Scientist: The target is the Rho-binding antiterminator from Marinobacter: MSASNPSPATMSWTLQQRLQEYARAMKLAEIIYQDPNGQVCVVHGVIRDVLSRAGRDFVVLGKGQVVSADHIIMIDGERLTKE

The starting design is a 94-residue minibinder: MSERERRYRRAARRLLRLLRRAGFEVSLPPKPPKLKDEPSMSIGPERKSKKTGKRMVVLSYIDPKTGKRKSREMPRKTALEIFEQYRKYRREAR

Structure prediction before any mutation:
């Protein structure tokens, strides 16, 4: 009954709230993501902002890097859960 | 020496061993450096190596001491071992 979810452009309300808390606290995060070239990357950085644009969510890191939420694999050791 | 410093040294020693076994010429500082917010390790997609004929990945690593990017082709299992140990190293280095 469980099926693999497609990667939607938006993240769950709970995850959005967690990331906003990270941004408010300037909390250092470990983010593992897949870039457009298929590389699996790990970055360690402060989350500056969480943006929503045209139904898609993005995380902005401390040096201005932008990571699409639908390419994020893991934050601080927790896999993203899509609700 | 503090418990935190012992954990860092252990993690750094293990990471250094794995990196050197994979052919990197690197060293790590005795105490945690201040690392910048940048992608510091990545693993590319698995592809057949023209050099060996085996399926390999490219692991890219930014040396925290020099800031320089280094890349090596290796089996996926080896790259994943290094990737996981690097994550551990970064946690102990913070």
């Amino acid at each position: 009954m469980s099926a693999s979810n497609p990667s939607p452009a938006t993240m769950s309300w709970t995850l959005q709230q967690r990331l906003q808390e990270y941004a408010r606290a300037m909390k250092l995060a470990e983010i593992i993501y897949q870039d457009p070239n298929g590389q699996v990357c790990v970055v360690h950085g402060v989350i500056r902002d969480v943006l929503s644009r045209a139904g898609r969510d993005f995380v902005v890191l401390g040096k201005g890097q932008v990571v699409s939420a639908d390419h994020i694999i893991m934050i601080d050791g927790e896999r993203l859960t899509k609700e | 020496m503090s418990e935190r410093e012992r954990r860092y040294r252990r993690a750094a020693r293990r990471l250094l061993r794995l990196l050197r076994r994979a052919g990197f010429e690197v060293s790590l500082p005795p105490k945690p450096p201040k690392l910048k917010d940048e992608p510091s390790m990545s693993i590319g997609p698995e592809r057949k190596s023209k050099k060996t004929g085996k399926r390999m990945v490219v692991l890219s690593y930014i040396d925290p001491k020099t800031g320089k990017r280094k890349s090596r082709e290796m089996p996926r299992k080896t790259a994943l071992e290094i990737f996981e140990q690097y994550r551990k190293y970064r946690r102990e280095a913070r």

How does it sit?

Colleague: Every structure and outcome here is a computed prediction, with nothing measured in an assay. The binder's first strand pairs with a target strand, M41 and I43 making backbone hydrogen bonds to target V42 and V40. From its second helix, F83 and Y86 rest against target V42, R87 forms a salt bridge with target E30, and R90 hydrogen-bonds to target H44. Binder loop residue D37 lies against target G45 and K63.

Scientist: What comes of changing the binder's K to E at position 34 and E to D at position 38?

Colleague: This variant ranks better and becomes the running best. Position 34 has no stable target contact either way. E38 grazes target H44 and K63, while the shorter D38 grazes V43, H44 and Q65. Such faint contacts don't explain the gain, and neither change can be credited alone.

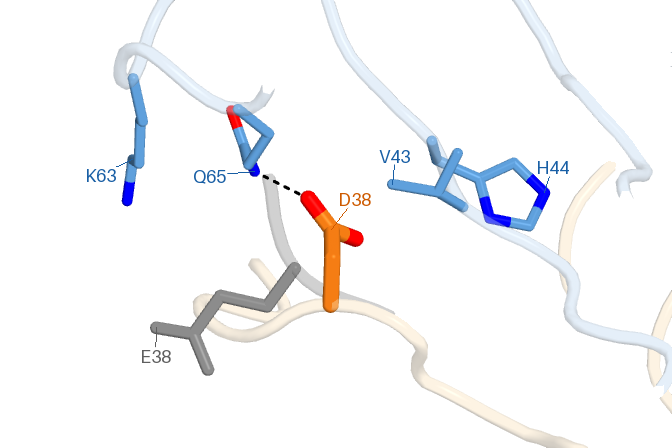
E to D at position 38 near target V43, H44, K63 and Q65, with the old side chain gray, the new one orange and target residues blue. Dashes in these pictures mark polar contacts in a single prediction; the discussion ignores those that don't recur across predictions.

Scientist: And K to I at position 31?

Colleague: It is a poorer predicted binder, so K31 stays. Neither residue engages the target from this loop position. Binder R94 gains contact with target L28, which leaves the decline unexplained.

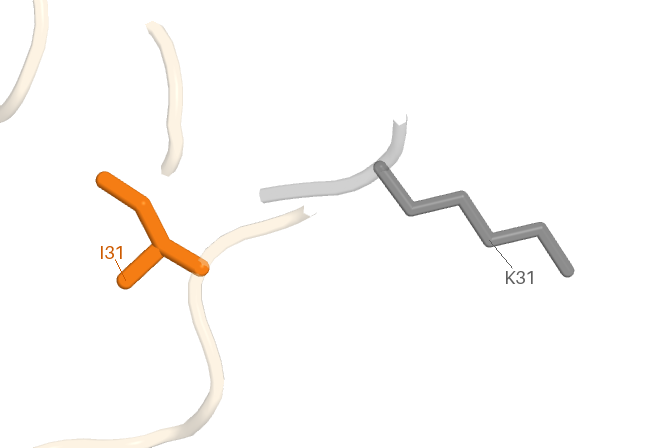
K to I at position 31, with the old binder laid onto the new pose and no target residue close enough to draw.

Scientist: What about K to D at position 36?

Colleague: The change is predicted to be beneficial and is carried forward. The lysine only brushes target K63. The aspartate settles against target V43 and H44, hydrogen-bonding to both the backbone and side chain of H44. Binder L35 also meets target G45, and binder D37 gains a salt bridge with K63. Removing a positive charge near that lysine plausibly lets the loop settle, while aspartate supplies hydrogen-bond acceptors.

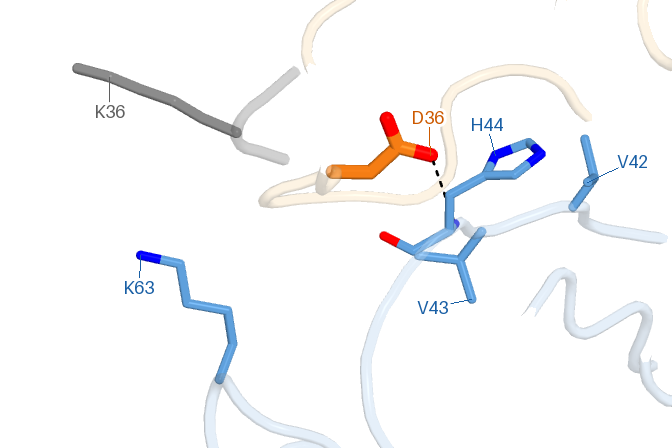
K to D at position 36, with target V42, V43, H44 and K63.

Scientist: How does L to V at position 16 fare?

Colleague: It ranks about the same, and L16 remains. This first-helix position makes no lasting target contact with either side chain.

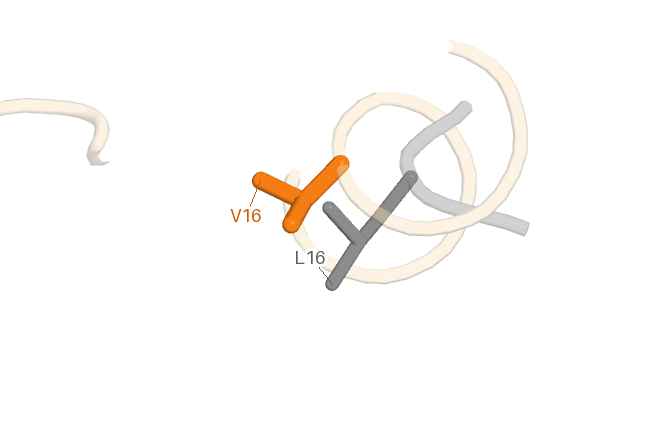
L to V at position 16, with no target residue near enough to show.

Scientist: Suppose D becomes Q at position 36 and I becomes N at position 43?

Colleague: That ranks far worse and is dropped. The variant cannot be placed reliably on the target. Glutamine may be too long for the bonds D36 makes to target H44, and asparagine, a poor strand former, may disturb the pairing with target V40. Their effects can't be separated here.

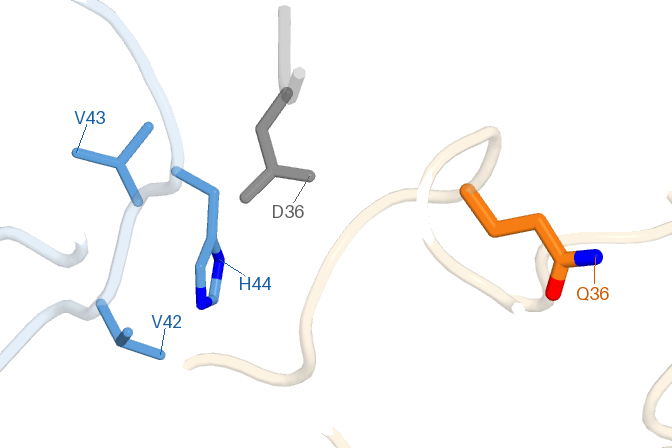
D to Q at position 36, laid onto the earlier design's pose, with target V42, V43 and H44.

Scientist: What does D to T at position 37 do?

Colleague: It is predicted to be neutral, so D37 stays. Threonine gives up the salt bridge to target K63 and a backbone hydrogen bond to target Q65, only skimming K63. Those bonds therefore seem dispensable here.

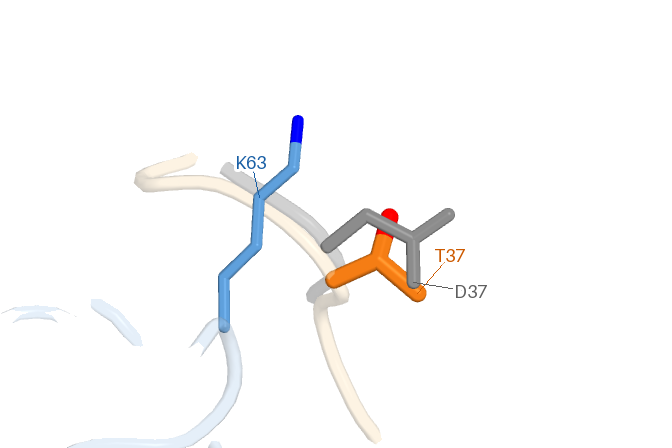
D to T at position 37, beside target K63.

Scientist: And L to E at position 35?

Colleague: This is a better predicted binder and the new running best. Leucine lies against target L28 and G45, whereas glutamate lies along G45, V46 and K63. A long acidic side chain probably suits the lysine's positive surroundings, although no salt bridge is modelled between them.

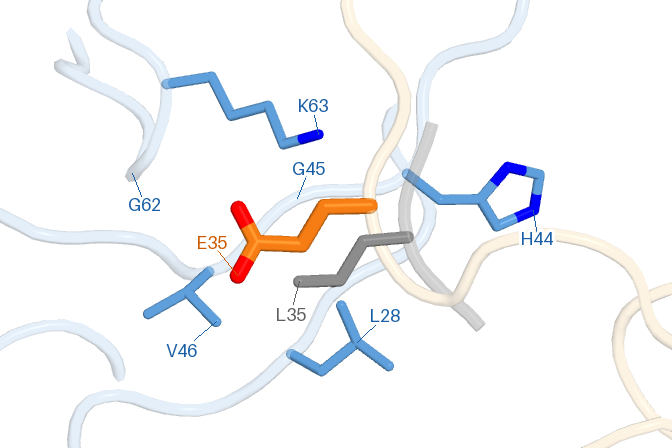
L to E at position 35, with target L28, H44, G45, V46, G62 and K63.

Scientist: How about P to M at position 39 with F to E at position 83?

Colleague: The pair ranks far worse, with no dependable binding arrangement, and is left behind. In the running best, P39 touches target C41 and F83 covers target V42. Putting a charge against that nonpolar surface is likely costly, though losing proline's rigidity could also contribute.

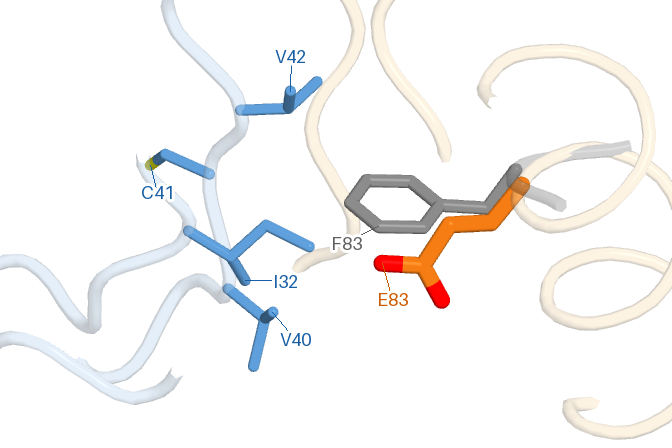
F to E at position 83, laid onto the earlier design's pose, with target I32, V40, C41 and V42.

Scientist: What of D to W at position 36 with R to D at position 87?

Colleague: Together they are predicted to be strongly deleterious, and neither is kept. No trustworthy pose emerges. Bulky tryptophan may not fit where D36 meets target H44, and aspartate at 87 would face the similarly charged target E30. Either could be responsible.

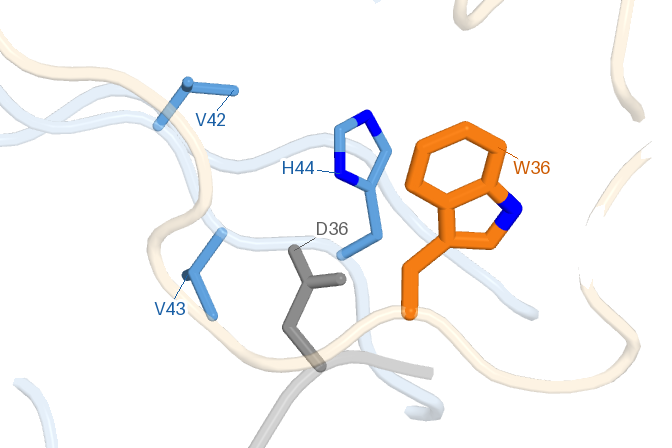
D to W at position 36, laid onto the earlier design's pose, with target V42, V43 and H44.

Scientist: And F to V at position 83, alone?

Colleague: It is a far poorer predicted binder, with no reliable placement, so F83 stays. Valine is nonpolar too, but probably too short to replace the ring against target V42, and it is less suited to a helix. Hydrophobic character alone seems insufficient.

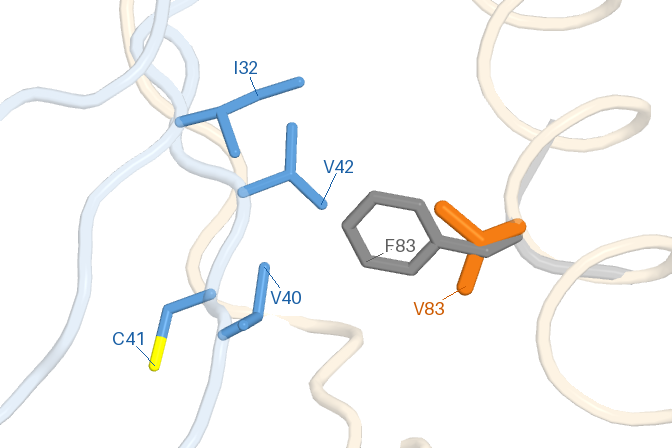
F to V at position 83, laid onto the earlier design's pose, with target I32, V40, C41 and V42.

Scientist: What happens with D to A at position 36?

Colleague: The variant ranks worse and is set aside. Alanine keeps the backbone-to-backbone bond with target H44 but loses the other contacts with H44, V43 and Q65. Binder E35 also loses contact with target K63, and binder D37 trades its bonds to K63 and Q65 for simple contact with K63. The aspartate side chain appears to organize the surrounding loop.

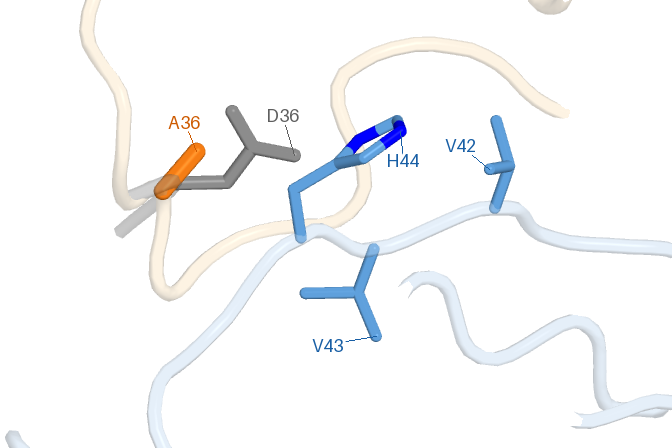
D to A at position 36, with target V42, V43 and H44.

Scientist: What about E to S at position 34 with E to D at position 35?

Colleague: That gives a poorer predicted binder, so both glutamates remain. Position 34 grazes target L28 and H44 either way. D35 still reaches target K63 but loses G45 and V46. This suggests that length matters at 35, though the change isn't isolated.

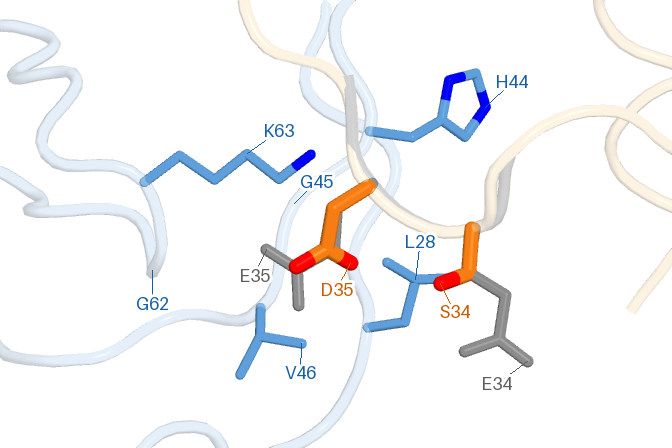
E to D at position 35 and E to S at position 34, with target L28, H44, G45, V46, G62 and K63.

Scientist: How does I to W at position 43 compare?

Colleague: It ranks about level with the running best, which keeps I43. The backbone bond to target V40 persists, and both tryptophan and binder F83 now lean on V40, without evident benefit. Strand pairing seems to be this position's main contribution.

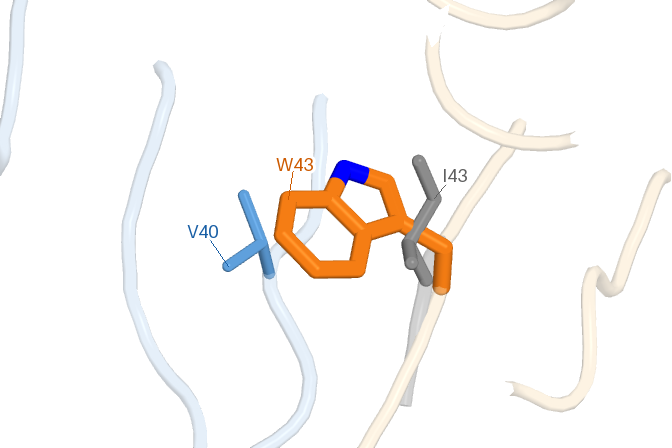
I to W at position 43, beside target V40.

Scientist: And D to G at position 36?

Colleague: The change is predicted to be deleterious and isn't adopted. Like alanine, glycine retains only the backbone bond to target H44. Target K63 loses its contact with binder E35 and its salt bridge with binder D37. Other new contacts, from D37 to K63 and from binder F83 to target I32, apparently don't compensate.

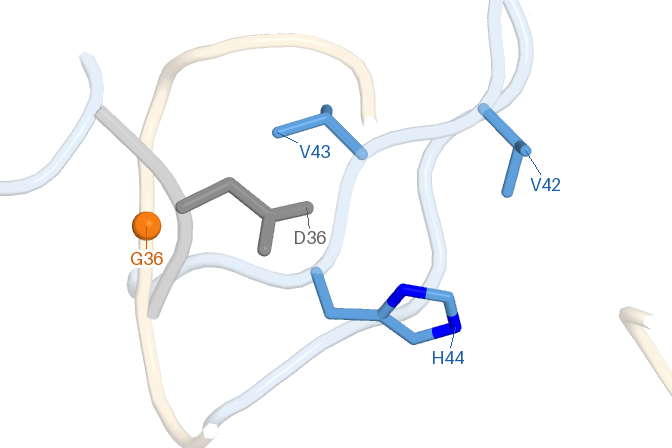
D to G at position 36, with target V42, V43 and H44.

Scientist: What does R to D at position 87 do by itself?

Colleague: It ranks far worse, with no credible pose, and R87 stays. Arginine lies across target E30 and I32 and pairs with the charge of E30, whereas aspartate is shorter and probably repelled. This change suffices for a large loss, so its earlier pairing with tryptophan at 36 says little about that tryptophan.

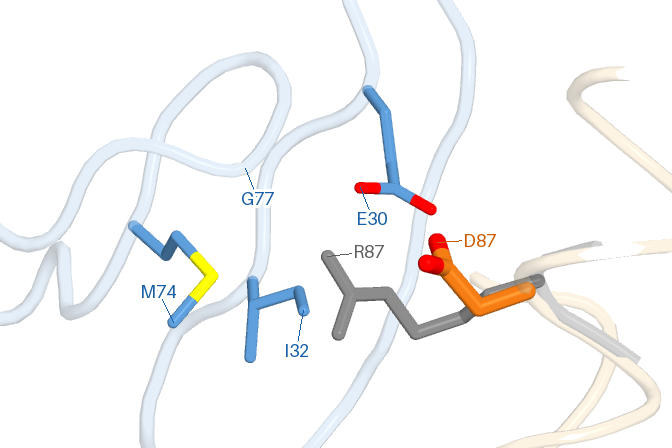
R to D at position 87, laid onto the earlier design's pose, with target E30, I32, M74 and G77.

Scientist: And D to G at position 36 with M to I at position 41?

Colleague: This is a poorer predicted binder, leaving the running best unchanged. I41 preserves the backbone bond to target V42, while G36 again holds only the one to target H44. Binder D37 and F83 pick up contact with target K63 and I32, respectively. Glycine alone also ranks worse, so it could account for the decline.

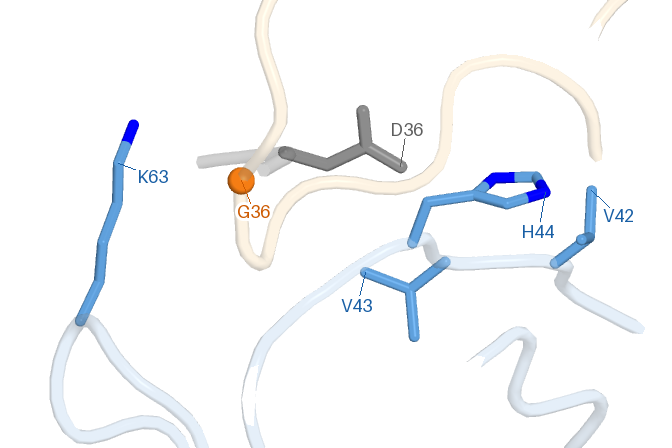
D to G at position 36, with target V42, V43, H44 and K63.

Scientist: Which design is best overall?

Colleague: The one carrying K to E at position 34, L to E at 35, K to D at 36 and E to D at 38. It ranks far better than the start, and its interface is predicted with confidence.

Its sequence is: MSERERRYRRAARRLLRLLRRAGFEVSLPPKPPEEDDDPSMSIGPERKSKKTGKRMVVLSYIDPKTGKRKSREMPRKTALEIFEQYRKYRREAR

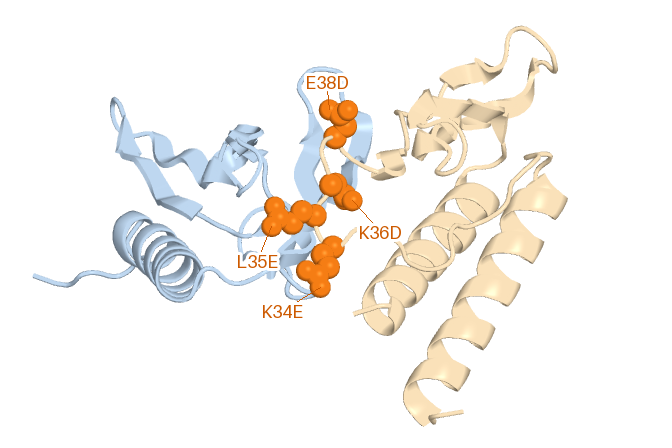
The whole final complex, with the target pale blue, the binder pale orange and side chains that differ from the start as orange spheres.

Scientist: So what does this target want from a binder?

Colleague: The predictions favor an acidic loop beside target H44 and K63, with aspartate at binder position 36 to hydrogen-bond to H44 and glutamate at 35 to reach target G45, V46 and K63. Position 37 tolerates threonine. They also favor a binder strand, positions 40 to 43, paired by its backbone with target V40 and V42, where either isoleucine or tryptophan serves at 43.

On the second helix, they favor a large nonpolar ring at 83 over target V42 and a long positive side chain at 87 against target E30. They disfavor lysine, alanine or glycine at 36 and, most strongly among single changes, shrinking 83 to valine or reversing the charge at 87.